Client: The target is the bacterial probable endolytic peptidoglycan transglycosylase RlpA: MIKHASKLLPFLLLALFASGCSSSSSKNPTAATDSYYQTGIASWYGGEYHGQPTASGEIFNKNAMTAAHRDLPFDTWIQVYNLENGYKIRVRINDRGPFVEGRIIDLSERAAEELGMKIAGLAQVGIEIVSGP

The starting minibinder is: EYADLYFYYRILKRQLGLDEEEKKLYEKAFEKFLEKFKKEHGENPTDDQQTKIFEKFAKEFQEELKKLKQ

Modelled complex:
């Protein structure tokens, strides 16, 4: 009984009401600046997790264009911009995390390679939601 | 089951780059956290409950780690 209420209530109340209803007419004098859904540090995870279940239950494939995010629904597609080199990629959310402070997304090994941040291990990124599940 | 908590535990342990002494502290902190969580939530936590409570644990541990490193 408690399981049904807890999973639906937080998701519905926070996501829908905070984001969707407030397209008011506020003006920002710097409206020319890009507006990301979120900015922060990206990291990646790979080899040792390959073949293990993610939080969604999907099997992690280090060669797929996927990522972990703490809050976005599974199967959300996002565009990730590497703010240090100008590269961009699209990934699908299939996992939860990261939990290191300041980090907002963990990329698959392939996604990190395509974003040009695999060797550095970390990158300052911005993310945009492309489509929901 | 607490499968999500153990998964998050392993990933964070690796990502923090802990030395051997810090690993011992992390393991003890997680054991204490897990015992408290079990008492408060029983044996059937939702995936969302596991994610949110681990986020809190992770933040608290990282704050403690910063105090030790000054």
């Amino acid at each position: 009984m408690i399981k049904h209420a807890s999973k639906l209530l937080p998701f519905l109340l926070l996501a829908l009401f905070a984001s969707g209803c407030s397209s008011s007419s506020s003006k920002n004098p710097t409206a020319a600046t890009d507006s990301y859904y979120q900015t922060g540090i990206a990291s990646w995870y790979g080899g040792e997790y390959h073949g293990q279940p993610t939080a969604s239950g999907e099997i992690f494939n280090k060669n797929a264009m996927t990522a972990a995010h703490r809050d976005l629904p599974f199967d959300t597609w996002i565009q990730v911009y590497n703010l240090e080199n100008g590269y961009k990629i699209r990934v699908r959310i299939n996992d939860r995390g990261p939990f290191v402070e300041g980090r907002i997304i963990d990329l698959s090994e392939r996604a990190a390679e395509e974003l040009g941040m695999k060797i550095a291990g970390l990158a300052q990124v911005g993310i945009e939601i492309v489509s929901g599940p | 089951e607490y499968a999500d908590l153990y998964f998050y535990y392993r990933i964070l342990k690796r990502q923090l780059g802990l030395d051997e002494e810090e690993k011992k502290l992390y393991e003890k902190a997680f054991e204490k956290f897990l015992e408290k969580f079990k008492k408060e939530h029983g044996e059937n936590p939702t995936d969302d409950q596991q994610t949110k409570i681990f986020e809190k644990f992770a933040k608290e541990f990282q704050e403690e780690l910063k105090k030790l490193k000054q």

How does it sit?

Consultant: Binder helices 1 and 3 meet a target loop bearing Arg96, Phe99 and Val100, and helix 1 also reaches the target's Glu48 and Tyr49. All structures and binding outcomes here are computer predictions, not measurements.

Client: The first candidate is p.Ile11Arg in helix 1, where the isoleucine rests against target Tyr49. What happens?

Consultant: It is predicted to be highly advantageous and becomes the incumbent, the design that edits build on and are compared with. Arg11 contacts target Tyr45 and Tyr49, forms salt bridges with Asp95 and Asp106, and hydrogen-bonds to the Arg96 backbone. A long, positive side chain seems to suit this aromatic, acidic site.

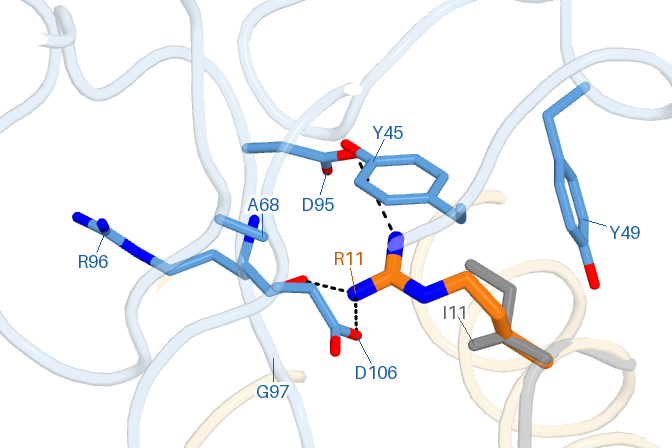
Edit p.Ile11Arg, old side chain gray and new orange, with target Tyr45, Tyr49, Asp95 and Asp106 in blue. Dashes in these pictures mark polar contacts in a single prediction; only those that persist from model to model count as bonds in the text.

Client: What about p.Arg11Gln at that site, with p.Arg14Lys, where the arginine pairs with target Glu48?

Consultant: Together they are predicted to be very damaging. Lys14 keeps the salt bridge, but Gln11 only grazes the tyrosines, so its missing charge is the likelier cause.

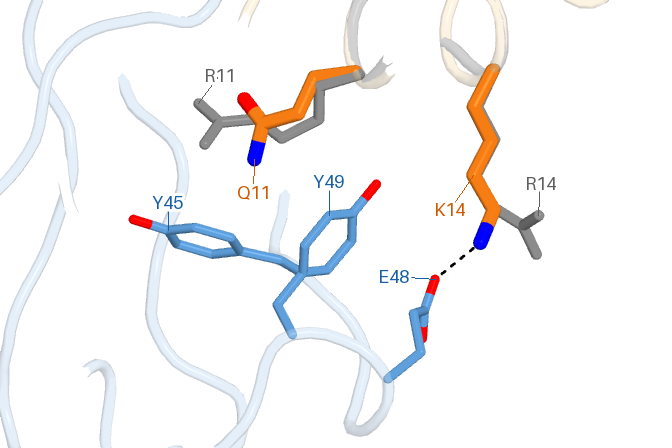
Edits p.Arg11Gln and p.Arg14Lys with target Tyr45, Glu48 and Tyr49.

Client: And p.Arg11Lys with p.Glu55Ser? Binder Glu55, in helix 3, touches target Phe99 and pairs with Arg70, though near the like-charged Asp71.

Consultant: This is predicted to be tolerated, without displacing the incumbent. Lys11 retains the tyrosine contacts and the Asp106 bridge, suggesting another cation can serve. Ser55 still touches Phe99, shedding both an attraction and a repulsion.

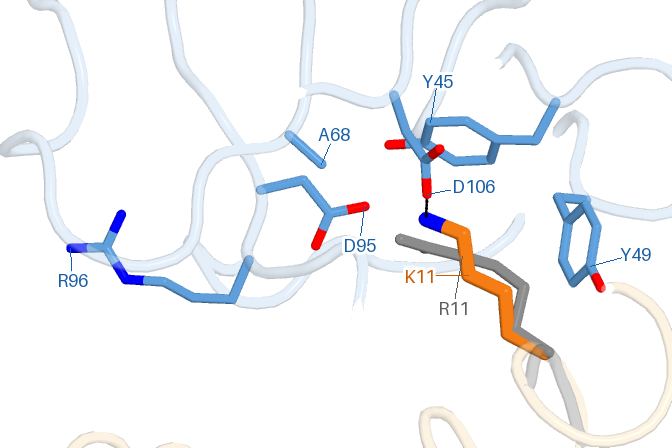
Edit p.Arg11Lys with target Tyr45, Tyr49 and Asp106.

Client: In helix 1, Asp4 contacts target Ala55, and Leu16 target Val100. How do p.Asp4Tyr and p.Leu16Val fare?

Consultant: They are predicted to be very harmful. Tyr4 adds a hydrogen bond to the Ala55 backbone, while the shorter Val16 hardly reaches Val100. Lost packing may outweigh the new bond.

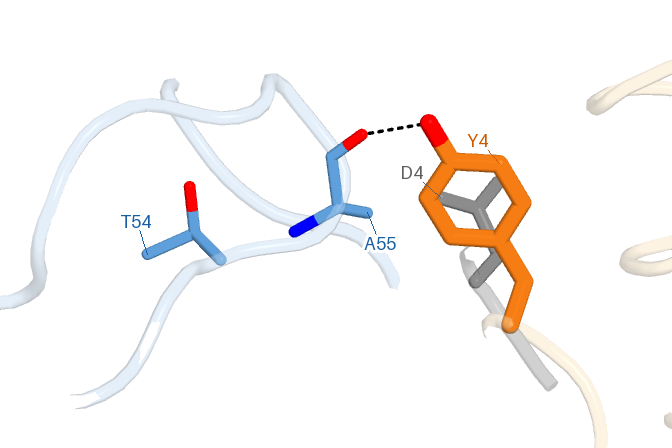
Edit p.Asp4Tyr with target Thr54 and Ala55.

Client: Next are p.Gln15Phe and p.Gln62Ile. Both glutamines touch target Val100; the first hydrogen-bonds to target Asp106, the second to the backbone of Phe99 and Glu101.

Consultant: The pair is predicted to be severely damaging. No reliable bound arrangement emerges, perhaps because neither new side chain can make those hydrogen bonds.

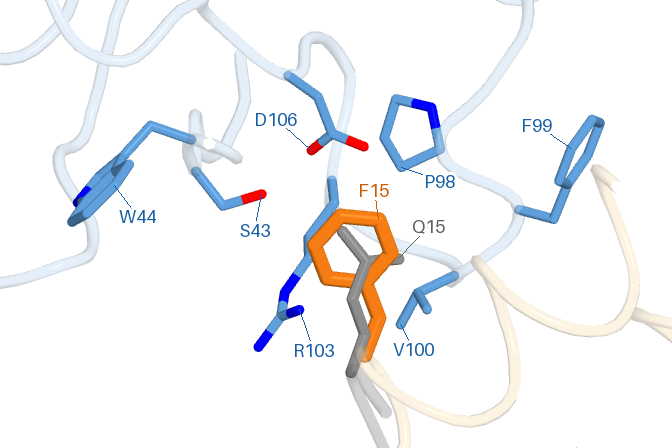
Edit p.Gln15Phe with target Val100, Arg103 and Asp106.

Client: Binder Tyr8 and Thr51 both lie against target Arg96 and Phe99. What of p.Tyr8Asp with p.Thr51Tyr?

Consultant: That candidate is predicted to be very harmful. Asp8 keeps only Phe99, Tyr51 meets target Ala55 and Arg96, and the binder shifts, with Arg11 losing target Tyr45. Moving the aromatic bulk probably upsets the fit.

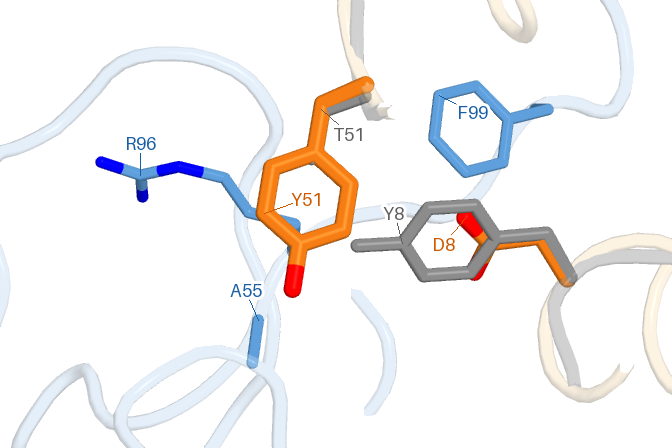
Edits p.Tyr8Asp and p.Thr51Tyr with target Ala55, Arg96 and Phe99.

Client: Suppose that tyrosine takes p.Tyr8Trp, alongside p.Arg11His at the acidic site?

Consultant: The effect is predicted to be strongly damaging. Trp8 preserves the tyrosine's contacts. His11 hydrogen-bonds to target Tyr49 and Asp106 but makes no salt bridges, plausibly because it is short and mostly neutral.

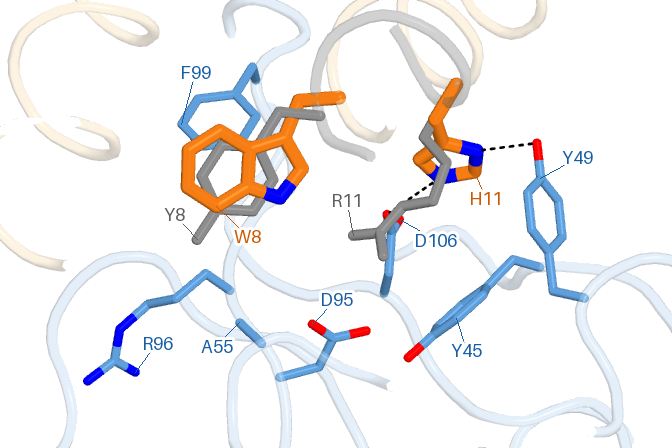
Edits p.Tyr8Trp and p.Arg11His with target Tyr49, Arg96, Phe99 and Asp106.

Client: How about p.Phe7Glu and p.Asp47Ala? Binder Phe7 leans on target Tyr49, and binder Asp47 just brushes target Ala55.

Consultant: They are predicted to be helpful, and both enter the incumbent. Glu7 has no lasting contact and Ala47 stays marginal, but binder Asp48 gains a salt bridge to target Arg96. That may contribute, though neither edit can be credited alone.

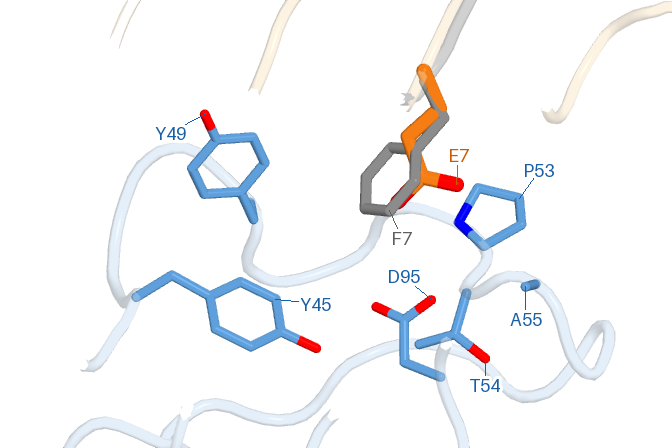
Edit p.Phe7Glu with target Tyr49, Thr54 and Ala55.

Client: Then p.Glu7Ser and p.Ile53Gly, where neither old residue steadily touches the target?

Consultant: These are predicted to be advantageous and are carried forward. Neither new residue engages the target, and the bridge from binder Asp48 disappears, so the contacts leave the gain unexplained.

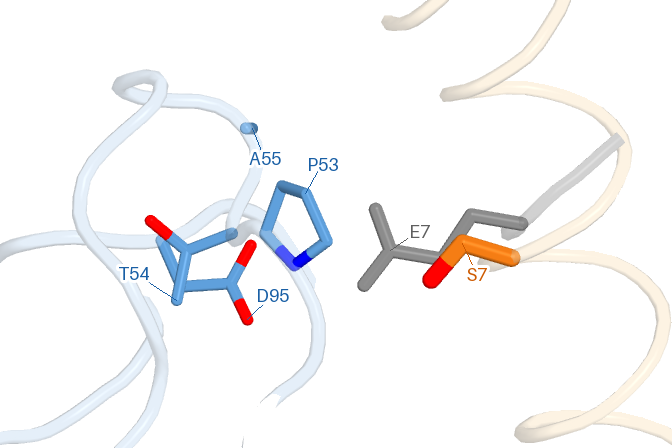
Edit p.Glu7Ser with target Thr54, Ala55 and Asp95.

Client: Binder Arg14 pairs with target Glu48, and binder Gln62 holds the target loop's backbone. What do p.Arg14Asn and p.Gln62Val do?

Consultant: They are predicted to be very harmful. Asn14 trades the salt bridge for hydrogen bonds to target Glu48 and Tyr49, Val62 disengages, and binder Leu16 loses target Val100. Either edit could be responsible.

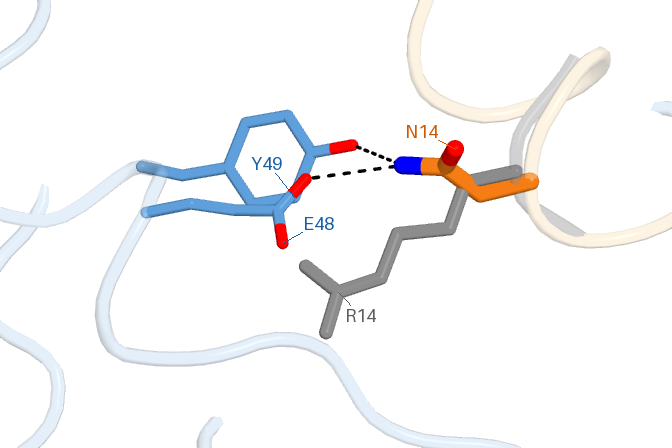
Edit p.Arg14Asn with target Glu48 and Tyr49.

Client: And p.Arg10Lys with p.Gln15Arg, replacing the hydrogen-bond partners of target Gln52 and Asp106?

Consultant: The combination is predicted to be severely damaging. The binder cannot be placed with confidence, so there are no contacts to explain why.

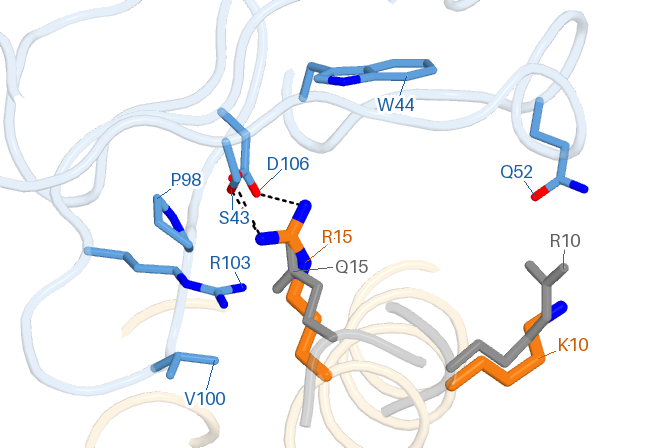
Edits p.Arg10Lys and p.Gln15Arg with target Gln52, Arg103 and Asp106.

Client: Consider p.Leu16Phe and p.Thr51Phe. The leucine sits on target Val100, the threonine on Arg96 and Phe99.

Consultant: This is predicted to be highly damaging. Phe51 adds target Arg70, but Phe16 only skims Val100, binder Gln15 slips off it, and binder Asp4 and Tyr8 lose target Ala55. The rings may be too bulky for helix 1 to settle.

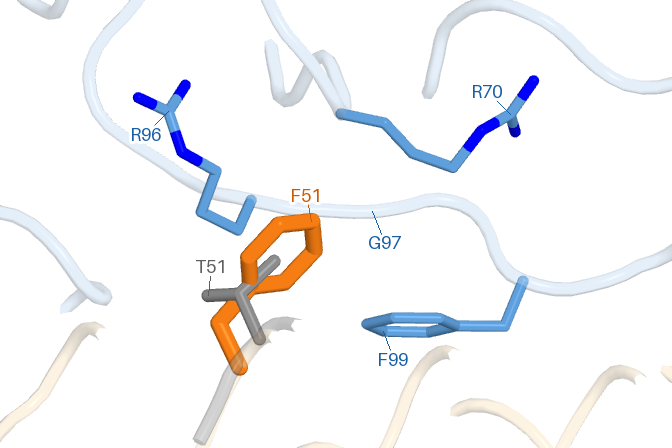
Edit p.Thr51Phe with target Arg70, Arg96 and Phe99.

Client: What about p.Arg11Pro with p.Gln15Arg, where both old residues engage target Asp106?

Consultant: They are predicted to be very harmful, leaving no dependable pose. Proline removes the charge and may distort helix 1, but its share is unclear.

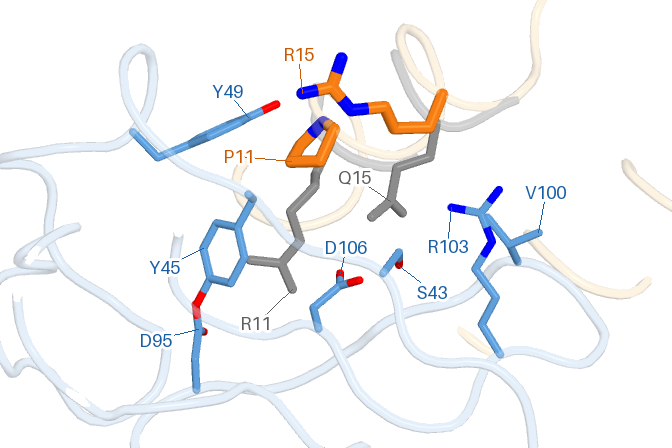
Edits p.Arg11Pro and p.Gln15Arg, laid onto the incumbent's pose, with target Tyr49, Asp95 and Asp106.

Client: Take p.Leu16Trp and p.Glu55Ile, at the contacts with target Val100 and with Arg70 and Phe99.

Consultant: That pairing is predicted to be strongly damaging. Trp16 finds no stable partner, and Ile55 keeps its packing without the salt bridge. Binder Thr51 and Gln62 lose Phe99 and Val100 respectively, suggesting a looser hold on the loop.

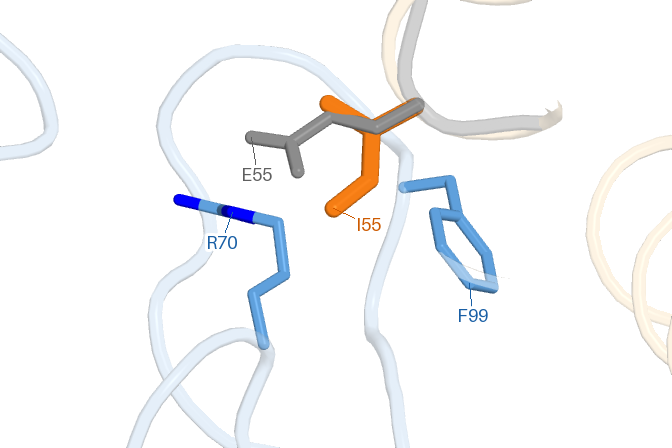
Edit p.Glu55Ile with target Arg70 and Phe99.

Client: How do p.Asp4Leu and p.Arg10Gly compare? The old residues meet target Ala55 and Gln52.

Consultant: They are predicted to be harmless, and the incumbent stays. Leu4 covers target Thr54 and Ala55, while Gly10 gives up Gln52. Binder Arg11 loses its bonds to target Arg96 and Asp106, but new backbone hydrogen bonds, from Arg11 to target Tyr49 and Gln15 to target Arg103, may compensate.

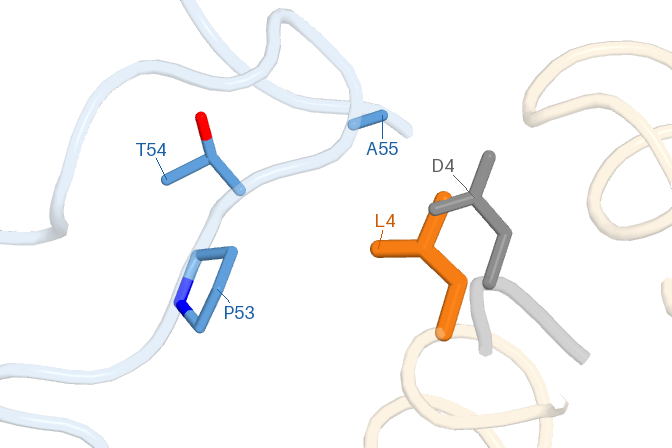
Edit p.Asp4Leu with target Pro53, Thr54 and Ala55.

Client: And p.Arg11Pro with p.Glu55Ala, replacing the partners of the target's aspartates and Arg70?

Consultant: The result is predicted to be very damaging. Pro11 keeps only target Tyr49, and Ala55 only Phe99. The lost salt bridges and a strained helix are plausible causes.

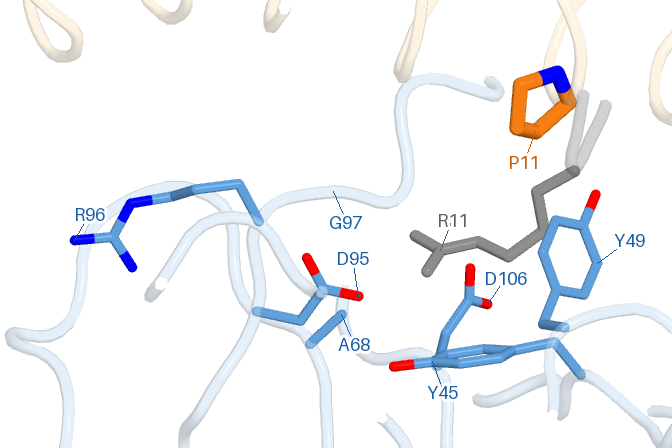
Edit p.Arg11Pro with target Tyr45, Tyr49, Asp95 and Asp106.

Client: What if p.Arg11Tyr and p.Gln62Tyr replace the residues bonded to the acidic site and the loop backbone?

Consultant: They are predicted to be severely harmful, and no convincing complex forms. Presumably these neutral rings cannot reproduce the old polar contacts.

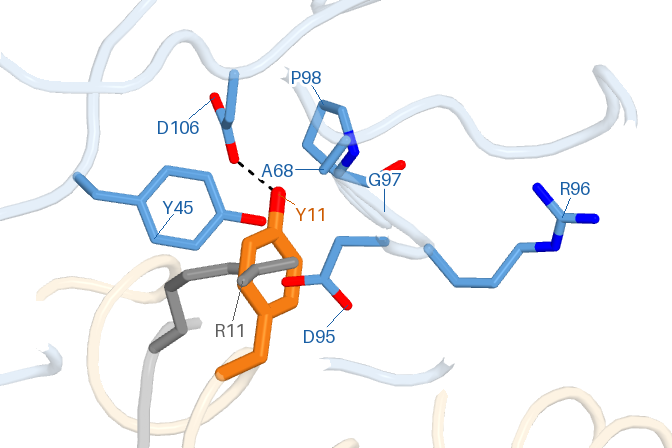
Edit p.Arg11Tyr with target Tyr45, Asp95 and Asp106.

Client: What does p.Gln15Arg do alone, where glutamine meets target Val100 and Asp106?

Consultant: By itself it is predicted to be very damaging, again without a trustworthy pose, so it could account for both earlier candidates containing it. Arginine may be too long here, or repelled by target Arg103.

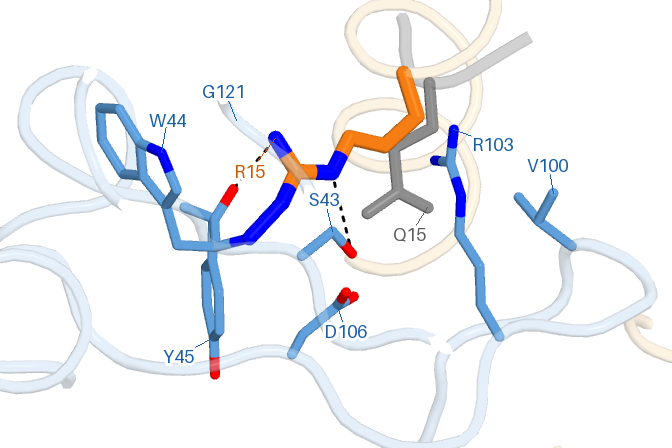
Edit p.Gln15Arg with target Val100, Arg103 and Asp106.

Client: And p.Arg10Lys with p.Arg11His, changing the partners of target Gln52 and the acidic site?

Consultant: This candidate is predicted to be harmful. Lys10 loses Gln52 and only grazes target Tyr49. His11 touches target Tyr45 and Tyr49 without salt bridges, probably the greater loss.

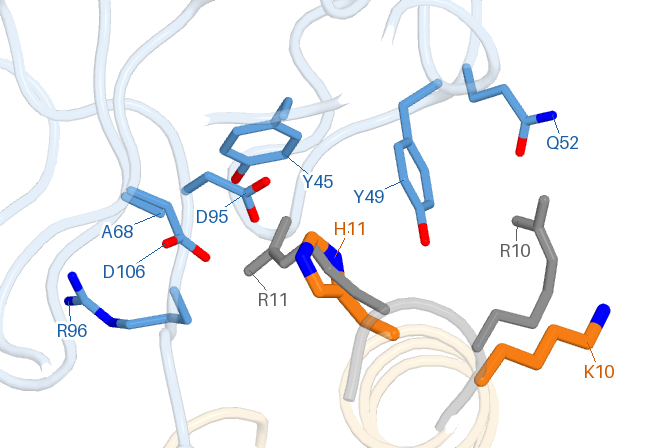
Edits p.Arg10Lys and p.Arg11His with target Tyr45, Tyr49, Gln52 and Asp106.

Client: Which design ranks highest overall?

Consultant: The incumbent carrying p.Phe7Ser, p.Ile11Arg, p.Asp47Ala and p.Ile53Gly: EYADLYSYYRRLKRQLGLDEEEKKLYEKAFEKFLEKFKKEHGENPTADQQTKGFEKFAKEFQEELKKLKQ

Its predicted binding is far better than the start's, and its interface is modelled with confidence.

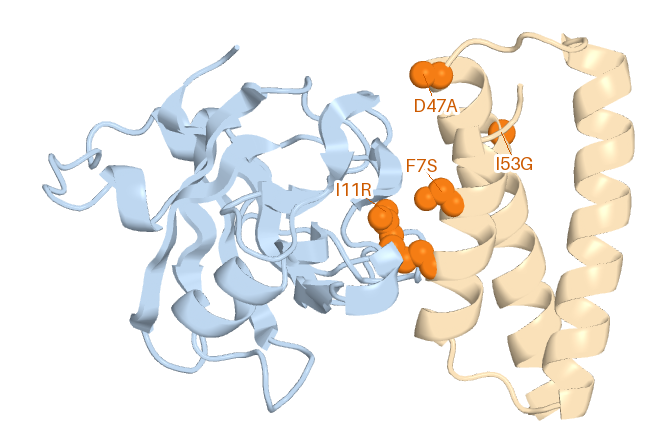
The final complex, target pale blue and binder pale orange, with side chains that differ from the start as orange spheres.

Client: So what does this target want from a binder?

Consultant: The predictions favor a long cation at binder position 11, reaching past target Tyr45 and Tyr49 to Asp95 and Asp106. Arginine has the clearest support, and lysine appears acceptable. They also favor keeping glutamine at 15 and 62 for hydrogen bonds to Asp106 and the loop backbone. Binder Tyr8, Leu12, Leu16, Thr51 and Phe54 cover target Phe99 and Val100, while binder Arg14, Lys52, Glu55 and Lys66 pair with target Glu48, Asp71, Arg70 and Glu101 respectively. Binder positions 4, 7, 10 and 55 seem more forgiving.

The predictions disfavor arginine at 15. They also argue against neutral residues at 11, hydrophobic or aromatic ones at 62, rings at 51, and anything smaller or bulkier than leucine at 16, though that evidence comes mostly from paired edits.